The target is aspartate kinase from Oscillospiraceae.

Target sequence: MIKTITDIEFFPEVAIVTLNNIPNTPSSIANILSVIAENGISIDMISQTEPYKDKINLSFTLSQDDLSEVIGLTGKFKSLAPSIKADINGNNTKILLSGDGMRSESGVAAELFSLFAKENIRVKLITTAETEISCLIDIKDVEAAKKILL

Starting minibinder sequence: MKIKLKPKPNPNVALFVVDDENKVYAYYDKDEGEVEAFPVYEDYELTEEDEKEIEKLAKEIFR

The predicted pose of the binder on its target:
């Protein structure tokens, strides 16, 4: 697993914002993302839950330095849909694992999570692509993660 | 003091620190005259008493 990963980067001070109870329509997500973009806020990882009772939850990550700006948009999010409720989770570190070898090797994510489980490292959010895995962990777990990854 | 105000990060958001440890952002909705509190840390639960005090302080700040 680690040998197919050619690059590992740690990005400290990452926050998760979750917008709950979003109406399940394509325009809802588009409008939310447009509001964020129009206000010059850079977001990174984006994850959406499977719809339940015609509502979805959207999670995204950003620099913790930009958290107050997103919180300042609470009124705009609620004007898009009054049901929206925001939740915040701070003090995270993003780990970006990448390597072209991941394209042809299955099970890289499973091996990574097995290593994290042995150290009791809880992953708060994950996104994957053909040659990349991004994970978000609590700052308290960073040193343990470094021991198993570096 | 239990609840301390940090320098205000923007015109409608204030940052409080509870017990010198726990960050809580307070959003002020000027159209509704209401405050919404956002505790930042996963292991911290904002009590009703502290939430009401933060709401009071934030309304004084944004008045």
């Amino acid at each position: 697993m680690i040998k197919t990963i050619t690059d590992i980067e740690f990005f400290p001070e990452v926050a998760i914002v979750t917008l709950n109870n979003i109406p399940n329509t394509p325009s809802s997500i588009a409008n939310i993302l447009s509001v964020i973009a129009e206000n010059g806020i850079s977001i990174d990882m984006i994850s959406q839950t499977e719809p339940y009772k015609d509502k979805i939850n959207l999670s995204f990550t950003l620099s913790q330095d930009d958290l107050s700006e997103v919180i300042g948009l609470t009124g705009k999010f609620k004007s898009l849909a009054p049901s929206i409720k925001a939740d915040i989770n701070g003090n995270n570190t993003k780990i970006l694992l990448s390597g072209d070898g991941m394209r042809s090797e299955s099970g890289v994510a499973a091996e990574l999570f097995s290593l994290f489980a042995k150290e009791n490292i809880r992953v708060k959010l994950i996104t994957t692509a053909e040659t990349e895995i991004s994970c978000l962990i609590d700052i308290k777990d960073v040193e343990a993660a470094k021991k198993i990854l570096l | 003091m239990k609840i301390k105000l940090k320098p205000k990060p923007n015109p409608n958001v204030a940052l409080f620190v509870v017990d010198d440890e726990n960050k809580v952002y307070a959003y002020y909705d000027k159209d509704e005259g209401e405050v919404e509190a956002f505790p930042v840390y996963e292991d911290y639960e904002l009590t009703e008493e502290d939430e009401k005090e933060i709401e009071k302080l934030a309304k004084e700040i944004f008045r």

All structures and effects on binding described here are computed predictions, not laboratory measurements.

## Variant 1

N12S+Y27H+E42Y alters the starting binder, the first working design. Its N12 hydrogen-bonds to the backbone of target G72. Y27 lies against target I71, G72 and T74 and hydrogen-bonds to the G75 backbone, while E42 hydrogen-bonds to target N89 and forms salt bridges with R122 and K124.

For this variant, the predicted strength of binding shrinks sharply, and no reliable bound arrangement emerges. Shorter side chains at 12 and 27 may miss their partners, and tyrosine lacks glutamate's charge, but these effects cannot be separated.

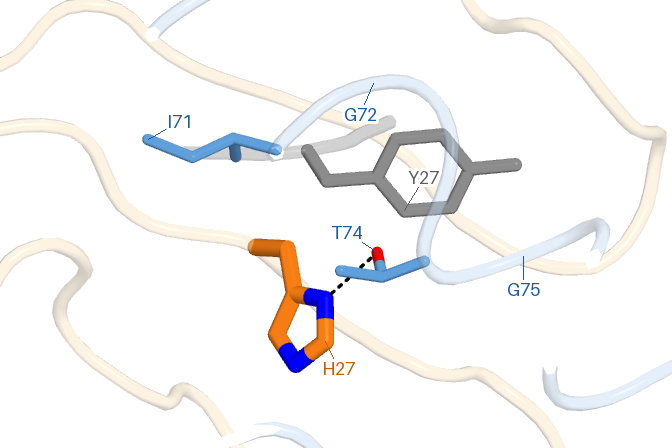
Y27H beside target I71, G72, T74 and G75, with the old side chain gray, the new one orange and target residues blue. Each close-up shows one of several predicted models, with close polar atoms joined by dashes; the text follows the consensus of the predictions, so the two can differ.

## Variant 2

P39A+Y41H changes a binder proline that grazes target I88 and a loop tyrosine that rests against target N91.

The pair is a large predicted loss for binding, leaving the binder's placement uncertain. Proline restricts the backbone, so its removal may loosen this strand end, though histidine could also be responsible.

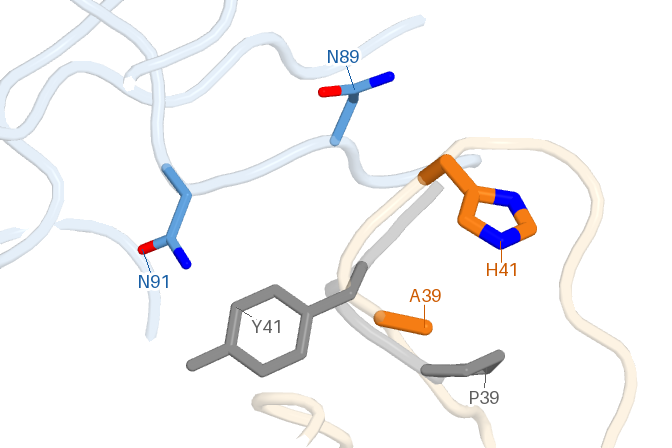
Y41H+P39A, laid onto the earlier design's pose, near target N89 and N91.

## Variant 3

In P9K+P11E+L57M, only the binder's P9 starts with a lasting contact, against target S68. P11 lies in a loop and L57 in a helix.

Carrying these mutations, the binder is expected to attach much more firmly, and this becomes the working design. None of the new side chains touches the target consistently in this model, so their contacts do not explain the gain. Replacing the prolines may let the nearby backbone settle more favorably.

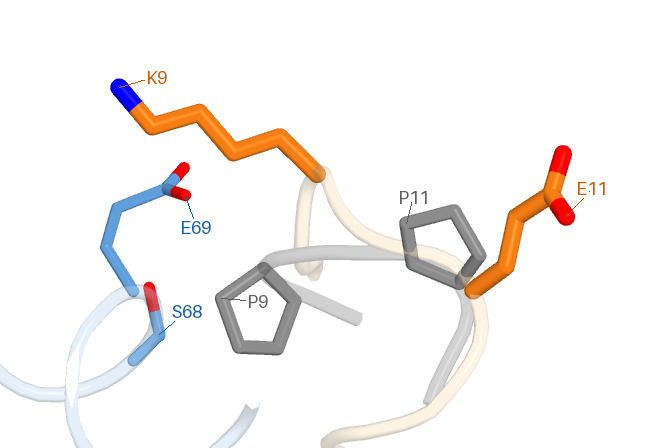
P9K+P11E near target S68 and E69.

## Variant 4

Y25F+F38Y+E42Y changes the binder's Y25, which covers target L67, S68 and I71, and F38, which meets target I71, A86 and I88. It also replaces E42, the partner of target N89, R122 and K124.

The variant is predicted to bind far less strongly than the working design. F25 and Y38 keep the same neighbors, but Y42 merely leans on N89, without the hydrogen bond or salt bridges. Binder Y41 gains a hydrogen bond to target D138, while binder E36 and D43 lose salt bridges to target K85 and K140. Lost charge pairing is a plausible cause, although the altered hydroxyls may contribute.

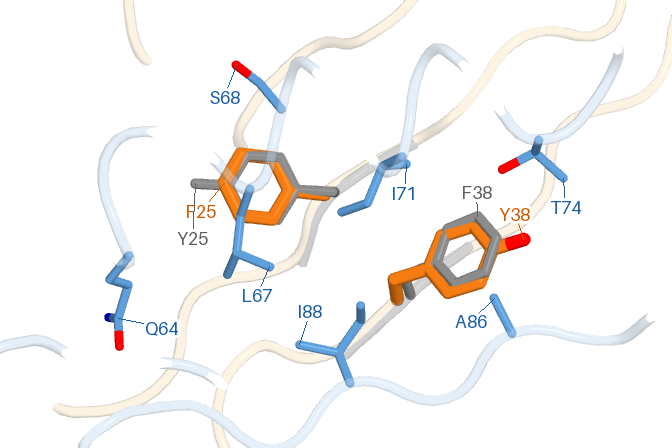
F38Y+Y25F among target L67, S68, I71, A86 and I88.

## Variant 5

E36D+Y41W+D43E involves the binder's E36, paired with target K78 and K85; Y41, against target N91; and D43, paired with target K140.

Here the computed strength of binding falls steeply. E43 still pairs with K140, but D36 has no lasting partner and W41 only brushes target D138, I139 and K140. Binder F38 also loses target A86, and E42 its hydrogen bond to N89. Aspartate may be too short to reach the lysines, and bulky tryptophan may displace the loop.

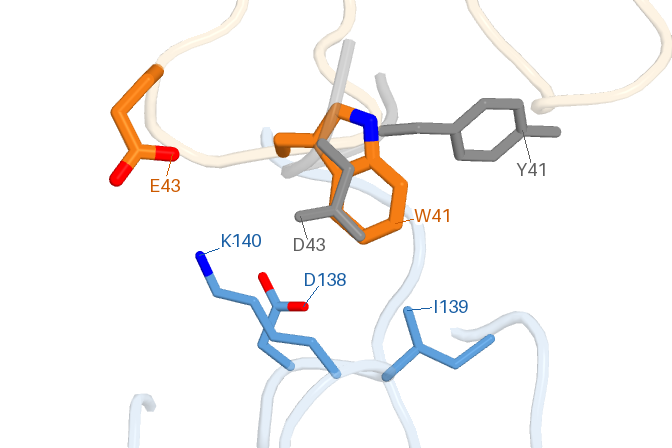
Y41W+D43E near target D138, I139 and K140, with the old binder laid onto the new pose.

## Variant 6

V13H+Y27Q replaces neighbors of target I71. The binder's V13 touches it and S68, while Y27 extends across it to G72, T74 and G75.

The combination is a major loss for modelled binding, with no dependable docked structure. Both replacements bring polar groups to an exposed isoleucine, which probably prefers hydrocarbon surfaces.

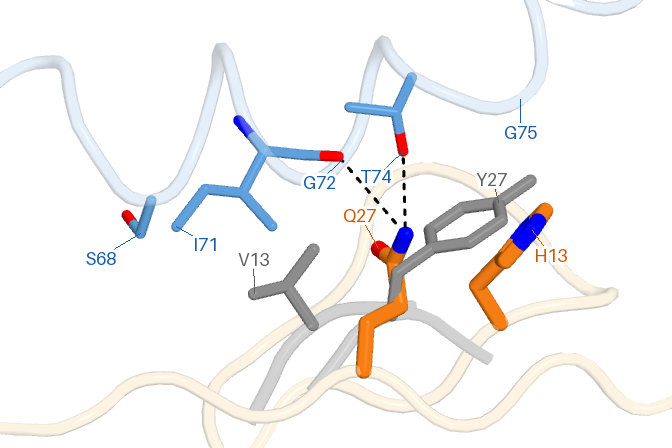
Y27Q+V13H beside target S68, I71, G72, T74 and G75.

## Variant 7

Y25F+Y27P changes the binder tyrosines that lie along the target helix, Y25 over L67, S68 and I71, and Y27 over I71 through G75.

With these mutations, the binder is predicted to attach far less firmly and finds no clear position. F25 kept its contacts in variant 4, making P27 the likelier cause. Proline removes the aromatic ring and also the backbone NH that a strand uses for pairing.

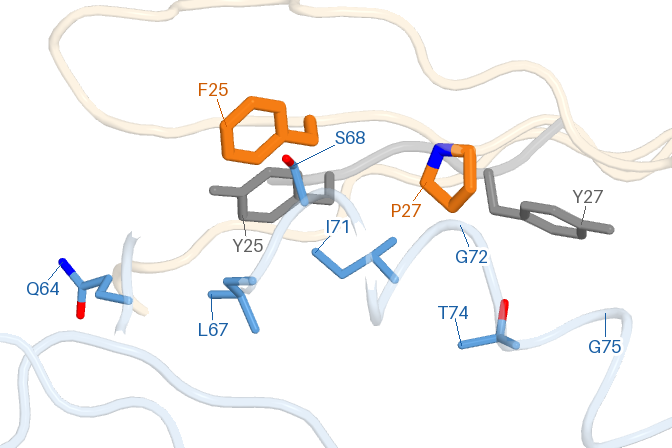
Y27P+Y25F along target L67, S68, I71, G72, T74 and G75.

## Variant 8

N10F+Y27M+E36R replaces the binder's N10, hydrogen-bonded to the backbone of target S68; Y27, spanning target I71 through G75; and E36, paired with target K78 and K85.

Predicted binding is much weaker than for the working design, and the complex is poorly defined. Phenylalanine cannot donate asparagine's side-chain hydrogen bond, methionine lacks a flat ring, and arginine brings positive charge toward lysines. Any of these could matter.

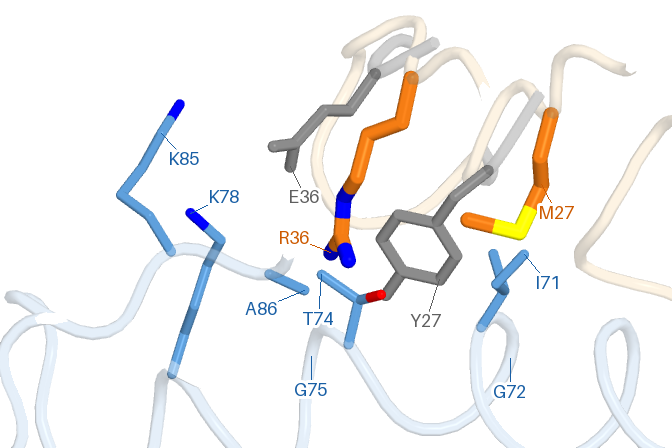
Y27M+E36R, laid onto the earlier design's pose, near target I71, G75, K78 and K85.

## Variant 9

E42K+D43S changes adjacent acids in a binder loop. E42 engages target N89, R122 and K124, and D43 pairs with target K140.

For this variant, the expected strength of binding drops greatly, and the model cannot place the binder with confidence. The loop goes from negative to positive beside basic target residues, so attraction probably gives way to repulsion.

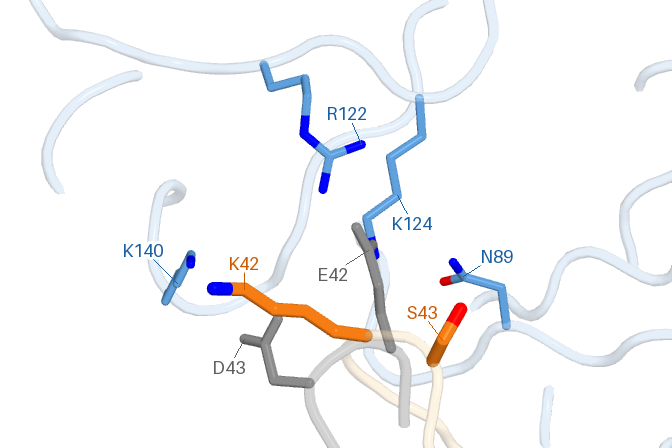
E42K+D43S, laid onto the earlier design's pose, near target N89, R122, K124 and K140.

## Variant 10

K6L+K30Y+Y41L replaces the binder's K6 and K30, neither in steady contact with the target, and Y41, which lies against target N91.

The set is a predicted gain for binding and is carried forward as the working design. L41 keeps the N91 contact, L6 and Y30 form no lasting ones, and binder Y25 now reaches target I88. Position 41 evidently needs no ring, and leucine may ease the fit, though the other mutations could contribute indirectly.

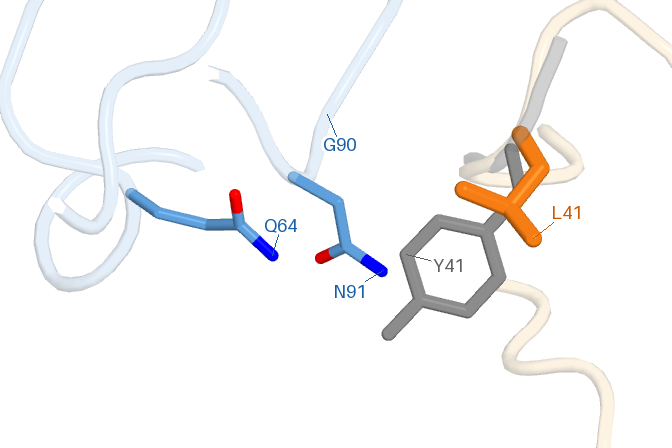
Y41L near target Q64, G90 and N91.

## Variant 11

K9G+V13M+Y25F changes binder residues clustered around target S68. K9 now rests against that serine, V13 also meets I71, and Y25 additionally touches L67, I71 and I88.

So modified, the binder is expected to hold far less firmly, and its location becomes uncertain. Glycine may loosen the strand, or methionine may crowd a space suited to compact valine. The loss of the Y25 hydroxyl cannot be judged separately.

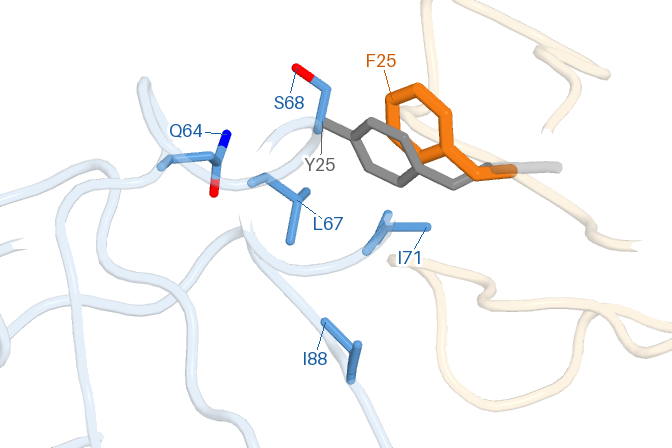
Y25F beside target Q64, L67, S68, I71 and I88.

## Variant 12

P7G+L41A replaces the binder's P7, which has no regular target contact, and L41, which touches target N91.

The variant is predicted to bind more strongly than the working design and takes its place. G7 makes no lasting contact, and A41 only skims N91. Binder E42 now nestles against target N89, while Y25 loses I88. A small residue at 41 may let the loop settle, consistent with the results for leucine and tryptophan, but P7G may share the credit.

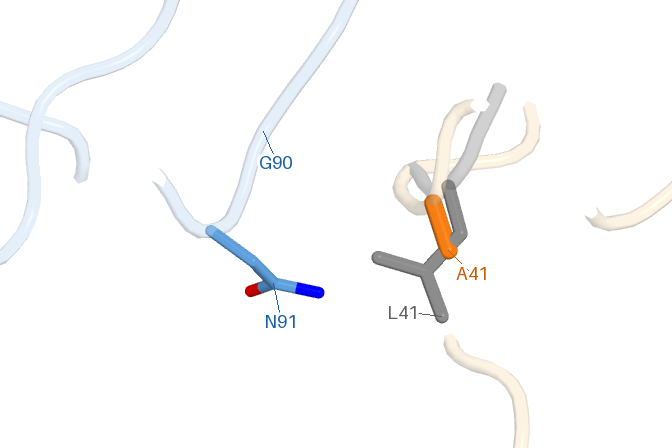
L41A near target G90 and N91.

## Variant 13

N10Y+Y25W+F38I alters the binder's N10, bonded to the target S68 backbone; Y25, over target L67, S68 and I71; and F38, against target I71, A86 and I88.

The modelled strength of binding declines sharply, with no trustworthy arrangement of the complex. Larger residues at 10 and 25 may crowd the target helix, while isoleucine may cover the hydrophobic patch less fully than phenylalanine.

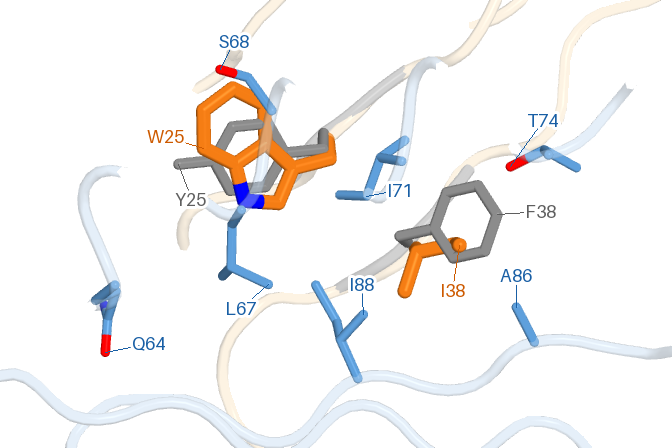
Y25W+F38I, laid onto the earlier design's pose, among target L67, S68, I71, A86 and I88.

## Variant 14

N10S+Y27F+E42N changes binder side chains that hydrogen-bond to the target: N10 to S68, Y27 to G75 and E42 to N89. Y27 also covers target I71, G72 and T74, and E42 pairs with R122 and K124.

The combination is a loss for predicted binding, though a moderate one. F27 keeps the ring contacts without the hydrogen bond, S10 has no steady partner, and binder N12 stops pressing against G72. N42 hydrogen-bonds to target N89 and D138 but forms no salt bridges. The surviving complex suggests that a six-membered ring at 27 helps seat the binder, while the lost polar interactions add strength.

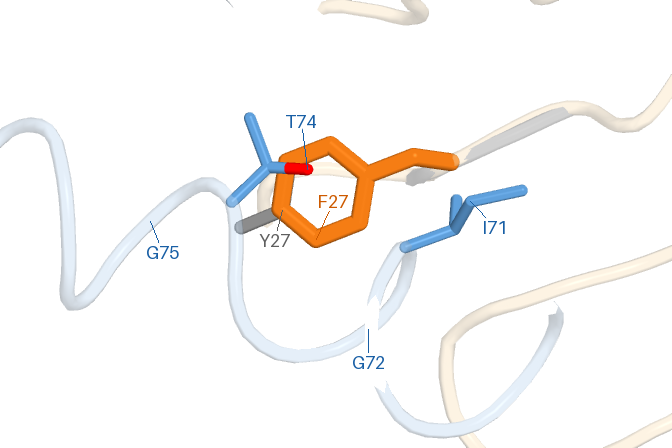
Y27F beside target I71, G72, T74 and G75.

## Variant 15

Y27S+F38E replaces binder rings that share target I71. Y27 also reaches G72, T74 and G75, and F38 reaches A86 and I88.

Carrying this pair, the binder is predicted to attach much less firmly and has no well-defined seat. Serine probably leaves the helix uncovered, while glutamate would put a charge against nonpolar side chains.

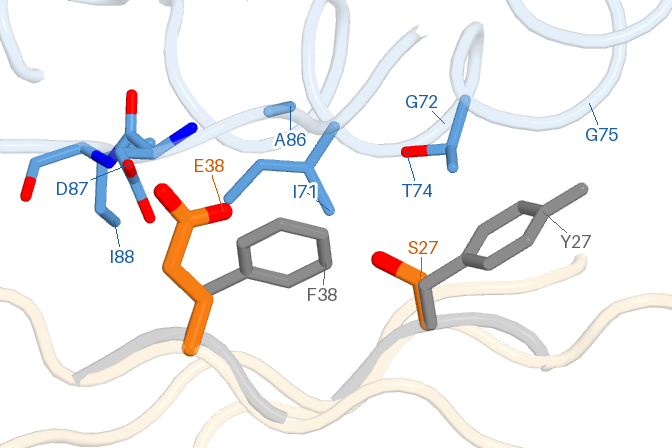
Y27S+F38E, laid onto the earlier design's pose, near target I71, G75, A86 and I88.

## Variant 16

E11P+D31E+E42K changes the binder's E11 and D31, loop residues without lasting target contacts, and E42, which engages target N89, R122 and K124.

The variant is computed to bind less strongly than the working design. P11 and E31 make no steady contacts, and binder N12 no longer presses against target G72. K42 still touches N89 but trades the original polar interactions for a salt bridge with target D87. That alternative, with D43 retained, may explain why the loss is milder than in variant 9, although the designs also differ elsewhere.

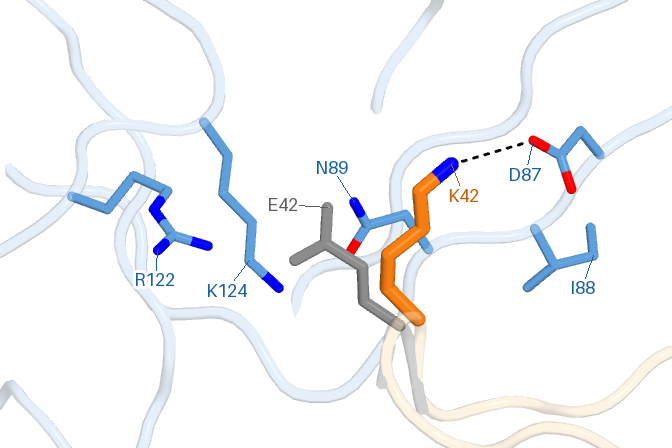
E42K among target D87, N89, R122 and K124.

## What the predictions favor

The best design overall is variant 12, carrying K6L+P7G+P9K+P11E+K30Y+Y41A+L57M. It has a confidently modelled interface and is predicted to bind far more strongly than the starting binder.

Final sequence: MKIKLLGKKNENVALFVVDDENKVYAYYDYDEGEVEAFPVAEDYELTEEDEKEIEKMAKEIFR

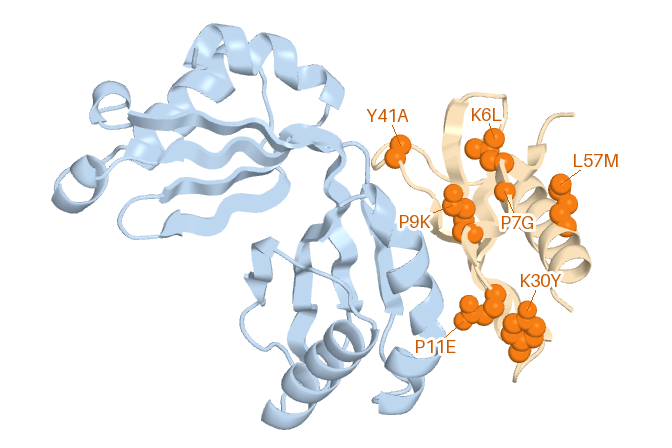
The whole final complex, with the target pale blue, the binder pale orange and side chains that differ from the start as orange spheres.

The predictions favor covering target I71 and its surroundings with compact V13 and aromatic Y25, Y27 and F38. Backbone hydrogen bonds accompany this core, from binder N10, N12, Y27 and V40 to target S68, G72, G75 and G90, respectively. At the edges, they favor glutamate at binder position 36, facing target K78, and at 42, facing N89, R122 and K124.

Because mutations came in groups, individual preferences remain inferences. The predicted gains accompany a small residue at binder position 41 and the replacement of prolines at 7, 9 and 11, with the core left intact. The changes to avoid appear to be polar or charged replacements around target I71, loss of the tyrosine at 27, extra bulk at 41, and shortening, neutralizing or reversing the acids that face the target's basic residues.